# Mutating a minibinder against an FG-GAP repeat

The target is an FG-GAP repeat from Bacillota.

Target sequence: MMLRTSKNLKKAAMALAVCATVFTVPTPISAAKPSTATVKRAYEKYASKKLLSKSKYPYGAYTLYDINRDGVPEMFFEYMSGARSGFKIYTYKKKKVVSVKSSTGISCIYYNSGKKQICILTSSGASDNTYTCYKLSGKKLKKVVQYKSVSSGSGMKFYKNKTKISGNQYMSYVGTFDNWNTVRAH

Starting binder sequence: MEEKEIGRSPNGRFVVSRISPRRFKARPVYSDDERFAVIIDLKLVEFNGKPYYFPKEARDARGNPVPSPIAHFPAPGSDRFLPARLR

Backbone model:
Amino acid sequence: MMLRTSKNLKKAAMALAVCATVFTVPTPISAAKPSTATVKRAYEKYASKKLLSKSKYPYGAYTLYDINRDGVPEMFFEYMSGARSGFKIYTYKKKKVVSVKSSTGISCIYYNSGKKQICILTSSGASDNTYTCYKLSGKKLKKVVQYKSVSSGSGMKFYKNKTKISGNQYMSYVGTFDNWNTVRAH
Amino acid sequence: MEEKEIGRSPNGRFVVSRISPRRFKARPVYSDDERFAVIIDLKLVEFNGKPYYFPKEARDARGNPVPSPIAHFPAPGSDRFLPARLR
């Protein structure tokens, strides 16, 4: 059946056309996206007041990426915390800069616009590494998958989420990040 | 082998030098002070007939264990950082 819901669509379109004639204000109703310029200015103001203090966040800088490709870029603020990197991620929601994630011990953040994902690579302890991929929903990062390498005597154990995997599987999974962009504010 | 600076970590926050095939030094870009350097030792792990280098331990300038500031290391004879893959 090639007949789409066009009968309901035509009915809604006819009502929209009548409404457009009667209510000829084609104003986006309350759900309008902010302009990129508005978002960038909000980040610049927030960063200058809250983040770019050299005493609070040494070697701090930020860059922008639109994680979910919704036209609202996120701010990735990077700084040093002792001998470790720190990251703070913000989005713009309801006319405010809001926190998405803050963490230290981050070795790298990768970004893939096609997948609408980031991957955060963290180290815990001297030898353990974790790749965690996220999608952004509003101001929350939703975990997609996690890959771990964990020291075990003279060797390693590897995991995808909670499932033990082989070293070859692990290398195949994490090797895909060679094709992702590295988030760098400098 | 003498210490050889090989570049910046993938996030750009550390200057990385190779000391030996399995030993690296990472120093924060904001300071030349060697007291902020971290020494990272790797171990060789073989699976499916291929060798891979993984962090064994990392220590600060006083020898105290610390988390490694980097997770990717070049293979011996290479100056290129790669995600965990050293082939």

None of these binders was made or assayed; every structure and binding effect is a prediction.

1. For the Y52I and H72Y variant, predicted binding strength shrank sharply. Binder Tyr52 had rested on target Met171, while His72 had touched target Leu121 and hydrogen-bonded to Tyr131. The variant could not be placed reliably, so neither mutation could be singled out, and the starting design remained the running best.

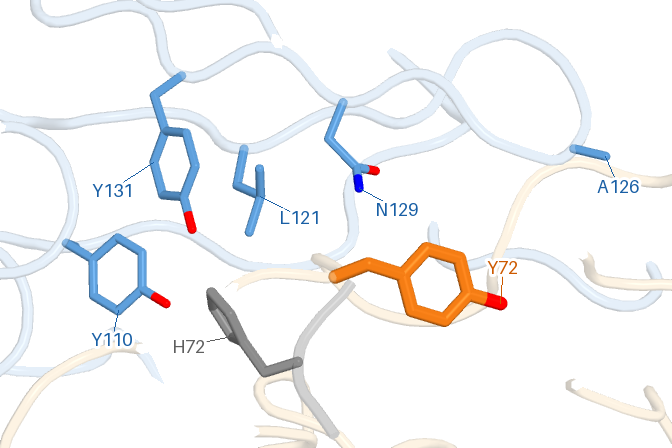
H72Y overlaid on the earlier pose near target Leu121 and Tyr131, with the old side chain gray, the new one orange and target residues blue. Each close-up shows one of several predicted models, with close polar atoms joined by dashes; only those that persist from model to model count as bonds in the text.

2. N11D left the design a stronger binder in the prediction. In a binder loop, Asn11 had hydrogen-bonded to target Ser85 and the Ser107 backbone; Asp11 only grazed Ser107, Cys108, Thr182 and Arg184. Nearby binder Arg13 lost its salt bridge to target Glu78 but gained a hydrogen bond to the Ile106 backbone. These exchanges did not clearly explain the gain. N11D was carried forward.

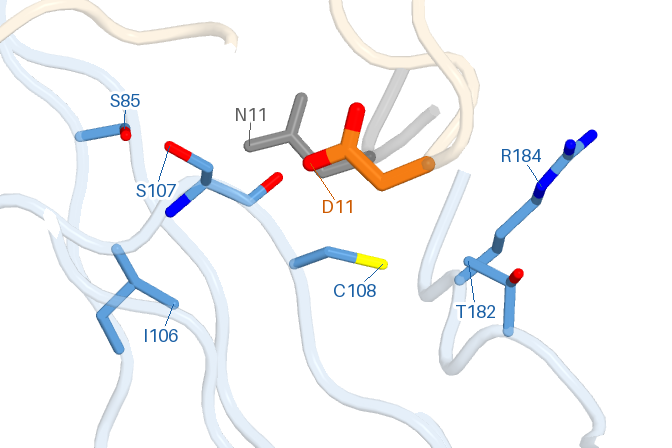
N11D with target Ser85, Ser107, Cys108, Thr182 and Arg184.

3. The mutations Y30D and A71L made the binder's predicted hold much looser. Loop residue Tyr30 had lain against target Tyr59 and Met80, and Ala71 against target Leu121 and Asn129. No dependable pose emerged. Putting a charge on a hydrophobic patch or crowding a small side chain's site could each have been responsible. Both were dropped.

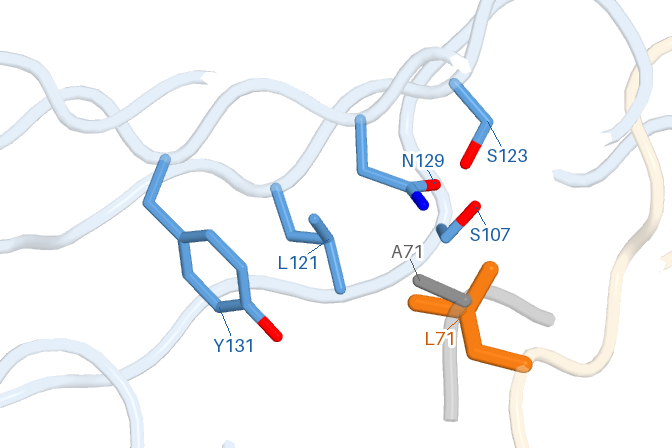
A71L with target Leu121 and Asn129.

4. With F36D and F47I, binding was expected to stay level with the running best. The binder's Phe36 had covered target Gly82, whereas Asp36 found no lasting partner. On the binder's fourth strand, Ile47 kept Phe47's contacts with target Phe158, Gly167 and Met171 and also reached Asn168, suggesting that a branched hydrophobic side chain could serve there. The pair was not kept.

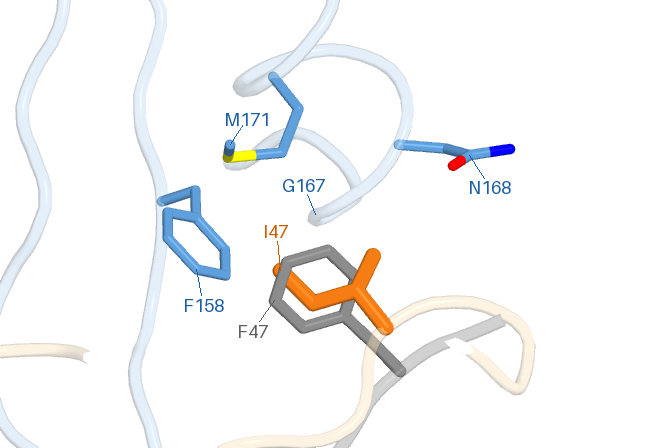
F47I with target Phe158, Gly167, Asn168 and Met171.

5. Given F36D alone, the binder was predicted to bind less strongly. Asp36 merely brushed target Gly82 and Ala83, and binder Phe14 lost its contact with target Met80. A flat ring probably suited the exposed glycine backbone better than a carboxylate. Comparison with trial 4 suggested that F47I had offset this cost. The running best stood.

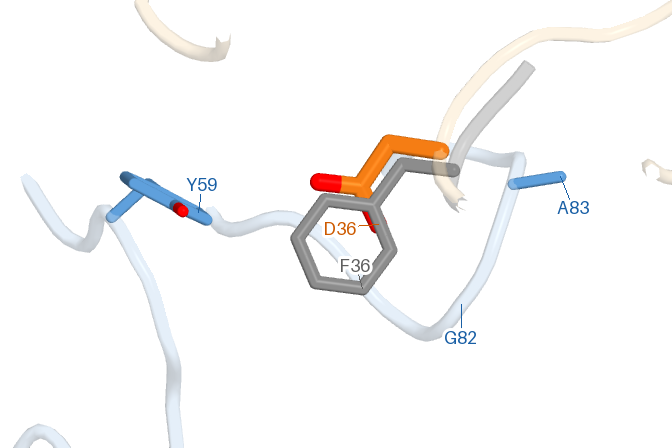
F36D with target Gly82 and Ala83.

6. For the F81K variant, the computed strength of binding grew. Neither phenylalanine nor lysine at this binder loop position touched the target consistently, so the effect was presumably indirect. Binder Arg13 exchanged its hydrogen bond to the target's Ile106 backbone for bonds to the Tyr79 and Gly86 backbones, while binder Lys43 let go of target Gly153 and Gly155. F81K joined N11D in the running best.

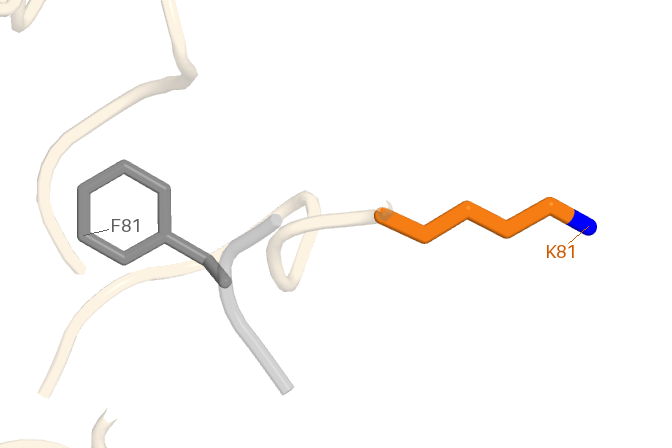
F81K, with the old binder overlaid on the new pose and no target residue near enough to draw.

7. K43Q left an equally good binder, as modelled. On the fourth strand, Gln43 preserved Lys43's contact with target Met156 and added a hydrogen bond to Ser151. The positive charge appeared dispensable, and the new bond brought no evident benefit, perhaps because it only replaced bonds to water. The mutation was set aside.

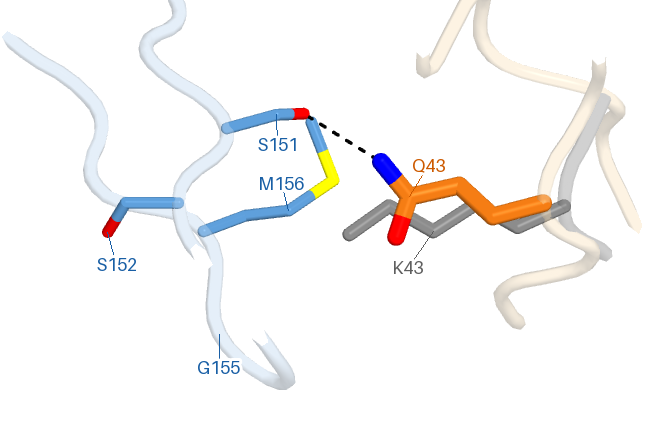
K43Q with target Ser151 and Met156.

8. The mutations D11W and Y52D loosened the predicted hold greatly. Binder Asp11 had sat near the similarly charged target Glu78, and Tyr52 against target Met171. Any relief of repulsion may have been outweighed by tryptophan's bulk or by aspartate's poor match to methionine, but the pose was too uncertain to tell. Neither was retained.

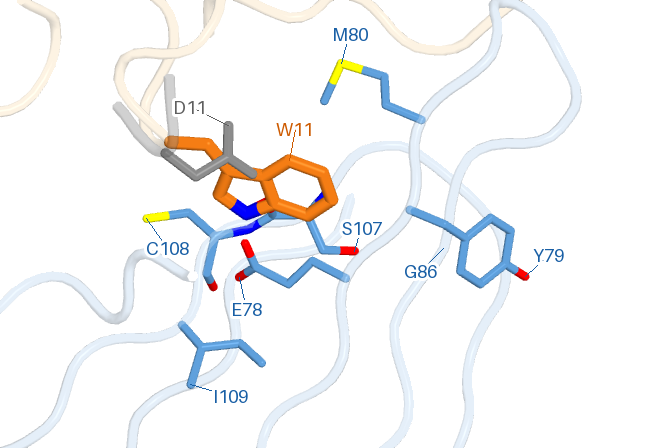
D11W with target Glu78, Ser107 and Cys108.

9. With P69S, binding was expected to fall far below the running best. Binder Pro69 had made no persistent target contact, yet the serine variant had no reliable pose. Because proline restricts the backbone, it may have held its loop in a shape that presented neighbors such as His72 to the target. Pro69 stayed.

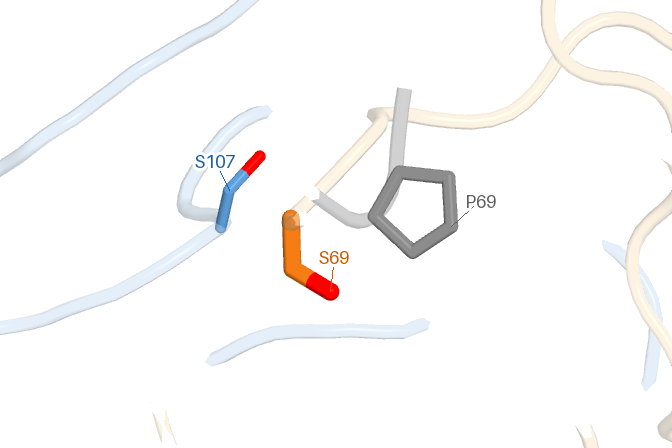
P69S with target Ser107.

10. Carrying F54Y and R85V, the binder was predicted to bind much less strongly. Phe54, on the fifth strand, had nestled against target Met156 and Met171; binder Arg85 had hydrogen-bonded to target Thr182, close to the like charge of Arg184. A hydroxyl among methionines could have been costly, but the mutations came together and gave no trustworthy pose. Both were discarded.

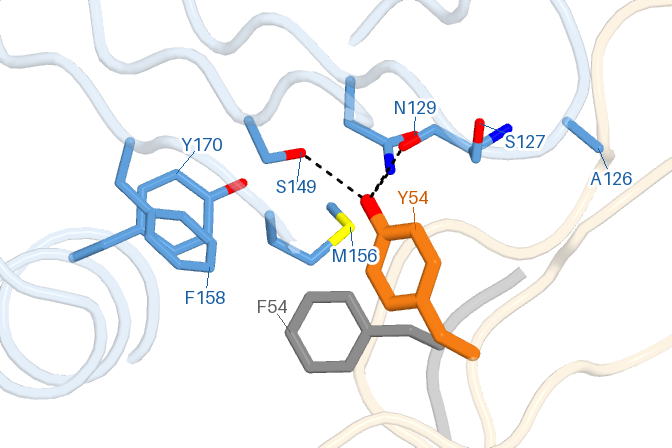
F54Y with target Met156, Phe158 and Tyr170.

11. For the H72F variant, modelled binding strength shrank steeply. In the running best, binder His72 lay against target Tyr131 and Met171, but Phe72 kept no stable contact. With tyrosine also present in the weakened variant of trial 1, the site seemed to prefer histidine's smaller, polar ring. His72 was retained.

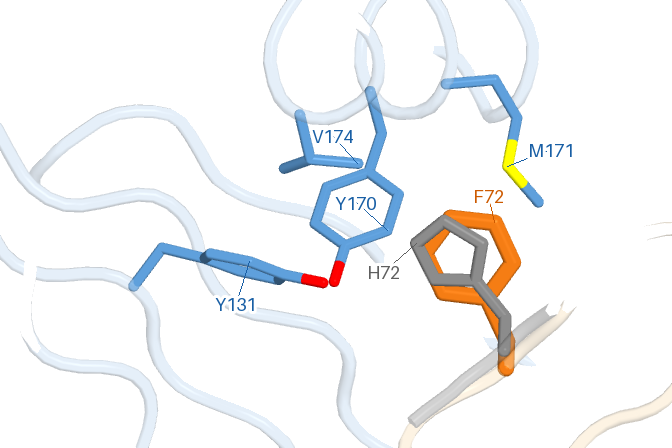
H72F with target Tyr131 and Met171.

12. Y30E and R87K left a far weaker binder in the prediction. Binder Tyr30 had covered target Pro58, Tyr59 and Met80 and hydrogen-bonded to the Gly82 backbone; Glu30 maintained none of this. Binder Lys87 preserved Arg87's salt bridge to target Asp178 but lost its hydrogen bonds to Tyr131 and the Val174 backbone, and the binder shifted position. As in trial 3, an acid at position 30 was a plausible but unproven cause. The pair was rejected.

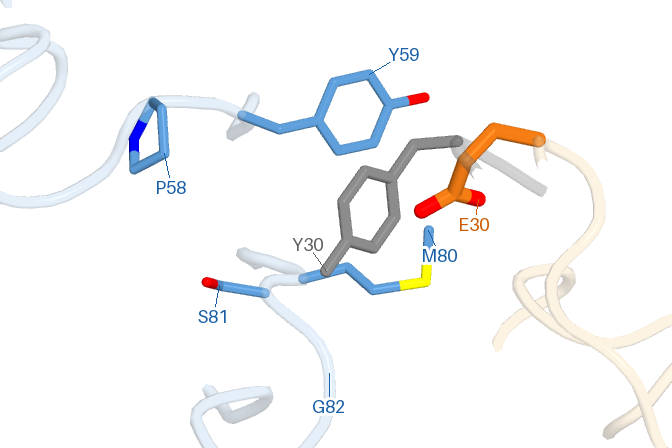
Y30E with target Pro58, Tyr59, Met80 and Gly82.

13. The mutations K43Q and V45L tightened the predicted hold. Binder Val45 had no regular target contact in the running best, whereas the longer Leu45 reached target Met156, which Gln43 now only skimmed. Since K43Q alone had been neutral, the gain most likely came from leucine's hydrophobic contact with the methionine. Both mutations entered the running best.

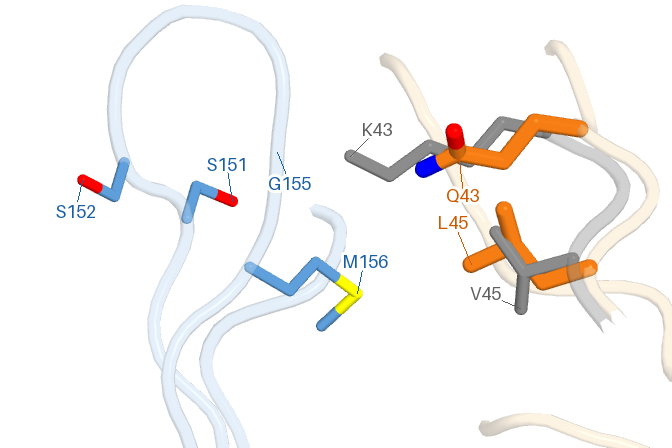
K43Q and V45L with target Ser151, Gly155 and Met156.

14. With P55Y, binding was expected to decrease greatly relative to the running best. On the fifth strand, Pro55 had only skirted target Ala126 and Ser127. Tyr55 pressed against Ser123, Ser124 and Ser127 and hydrogen-bonded to the Ser124 backbone, but the binder moved, parting His72 from target Met171 and Pro67 from target Ser123. The large ring apparently made its contacts at the expense of the overall fit, and was not kept.

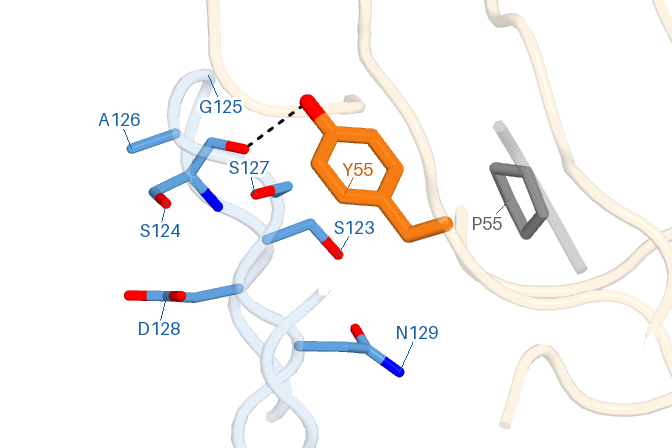
P55Y with target Ser123, Ser124, Ala126 and Ser127.

15. Given P28Y and R85P, the binder was predicted to bind about as strongly. On the third strand, Tyr28 extended Pro28's contact with target Met80 to Tyr59. Binder Pro85 gave up Arg85's contacts with target Tyr110 and Asp178 and its hydrogen bonds to Thr182 and the Phe177 backbone. Either the effects cancelled or both were small. The running best was unchanged.

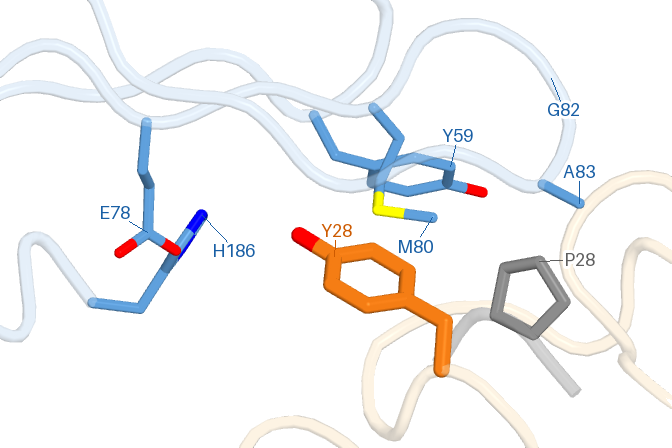
P28Y with target Tyr59 and Met80.

16. For the Y30W variant, predicted binding strength held steady. Like Tyr30, binder Trp30 lay on target Tyr59 and Met80 and hydrogen-bonded to the Gly82 backbone, though it no longer rested on Pro58. An aromatic ring with a hydrogen-bond donor seemed sufficient, and extra size added nothing. Tyr30 stayed.

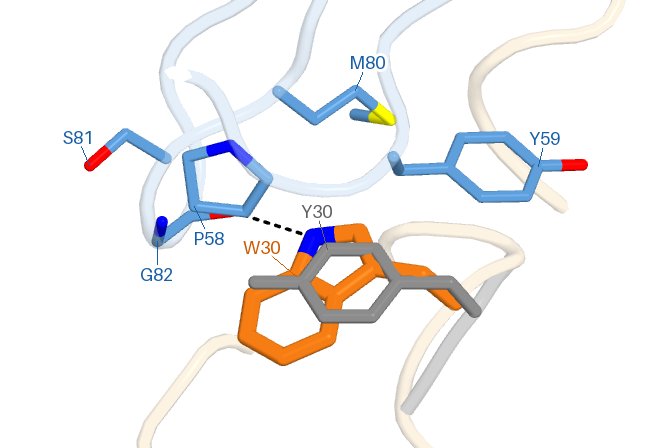
Y30W with target Pro58, Tyr59, Met80 and Gly82.

17. R85K left an equally good binder by prediction. Binder Lys85 only grazed target Thr182, giving up arginine's contacts with Tyr110, Phe177 and Asp178. Those contacts therefore seemed to contribute little, which pointed toward F54Y as the likelier cause in trial 10. R85K was not adopted.

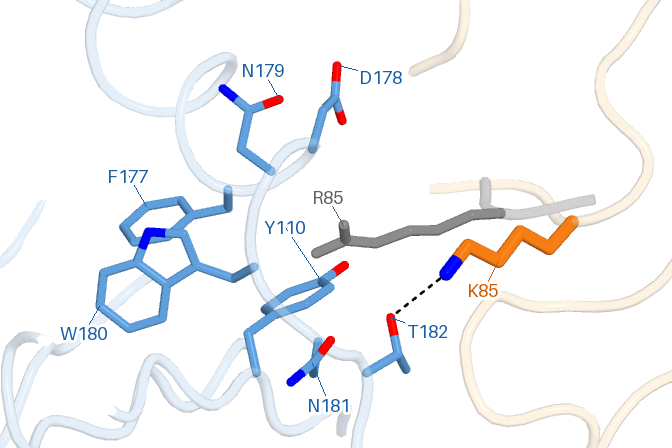
R85K with target Tyr110, Phe177, Asp178 and Thr182.

The best design overall came from trial 13 and carried N11D, K43Q, V45L and F81K. It was predicted to bind far more strongly than the starting design, with a confidently modelled interface.

Final binder sequence: MEEKEIGRSPDGRFVVSRISPRRFKARPVYSDDERFAVIIDLQLLEFNGKPYYFPKEARDARGNPVPSPIAHFPAPGSDRKLPARLR

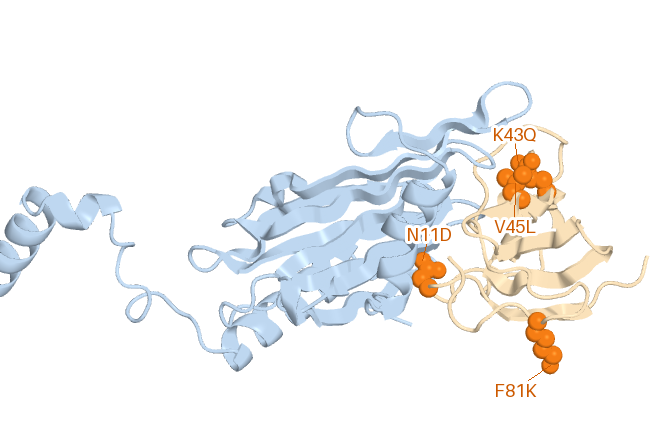
The whole final complex, with the target pale blue, the binder pale orange and side chains that differ from the start as orange spheres.

Against this target, the predictions favored covering two largely hydrophobic patches. Around target Tyr59, Met80 and Gly82, they favored tyrosine or tryptophan at binder position 30 and phenylalanine at 36, alongside Phe14 and Arg13, which hydrogen-bonded to the target's backbone. Around target Met156, Phe158 and Met171, they favored leucine at binder position 45, phenylalanine or probably isoleucine at 47, and histidine at 72. Binder Tyr52 and Phe54 also lay there and seemed worth keeping, though each was changed only alongside another mutation.

Elsewhere on the binder, the predictions preferred Asp11 and Lys81 for unclear reasons, and tolerated substitutions at 43 and 85. Binder Arg87 paired with target Asp178, but its contribution was never isolated. The predictions argued against acidic side chains on the hydrophobic patches, bulky rings at 55 or 72, and replacing Pro69, whose role may have been to shape the binder.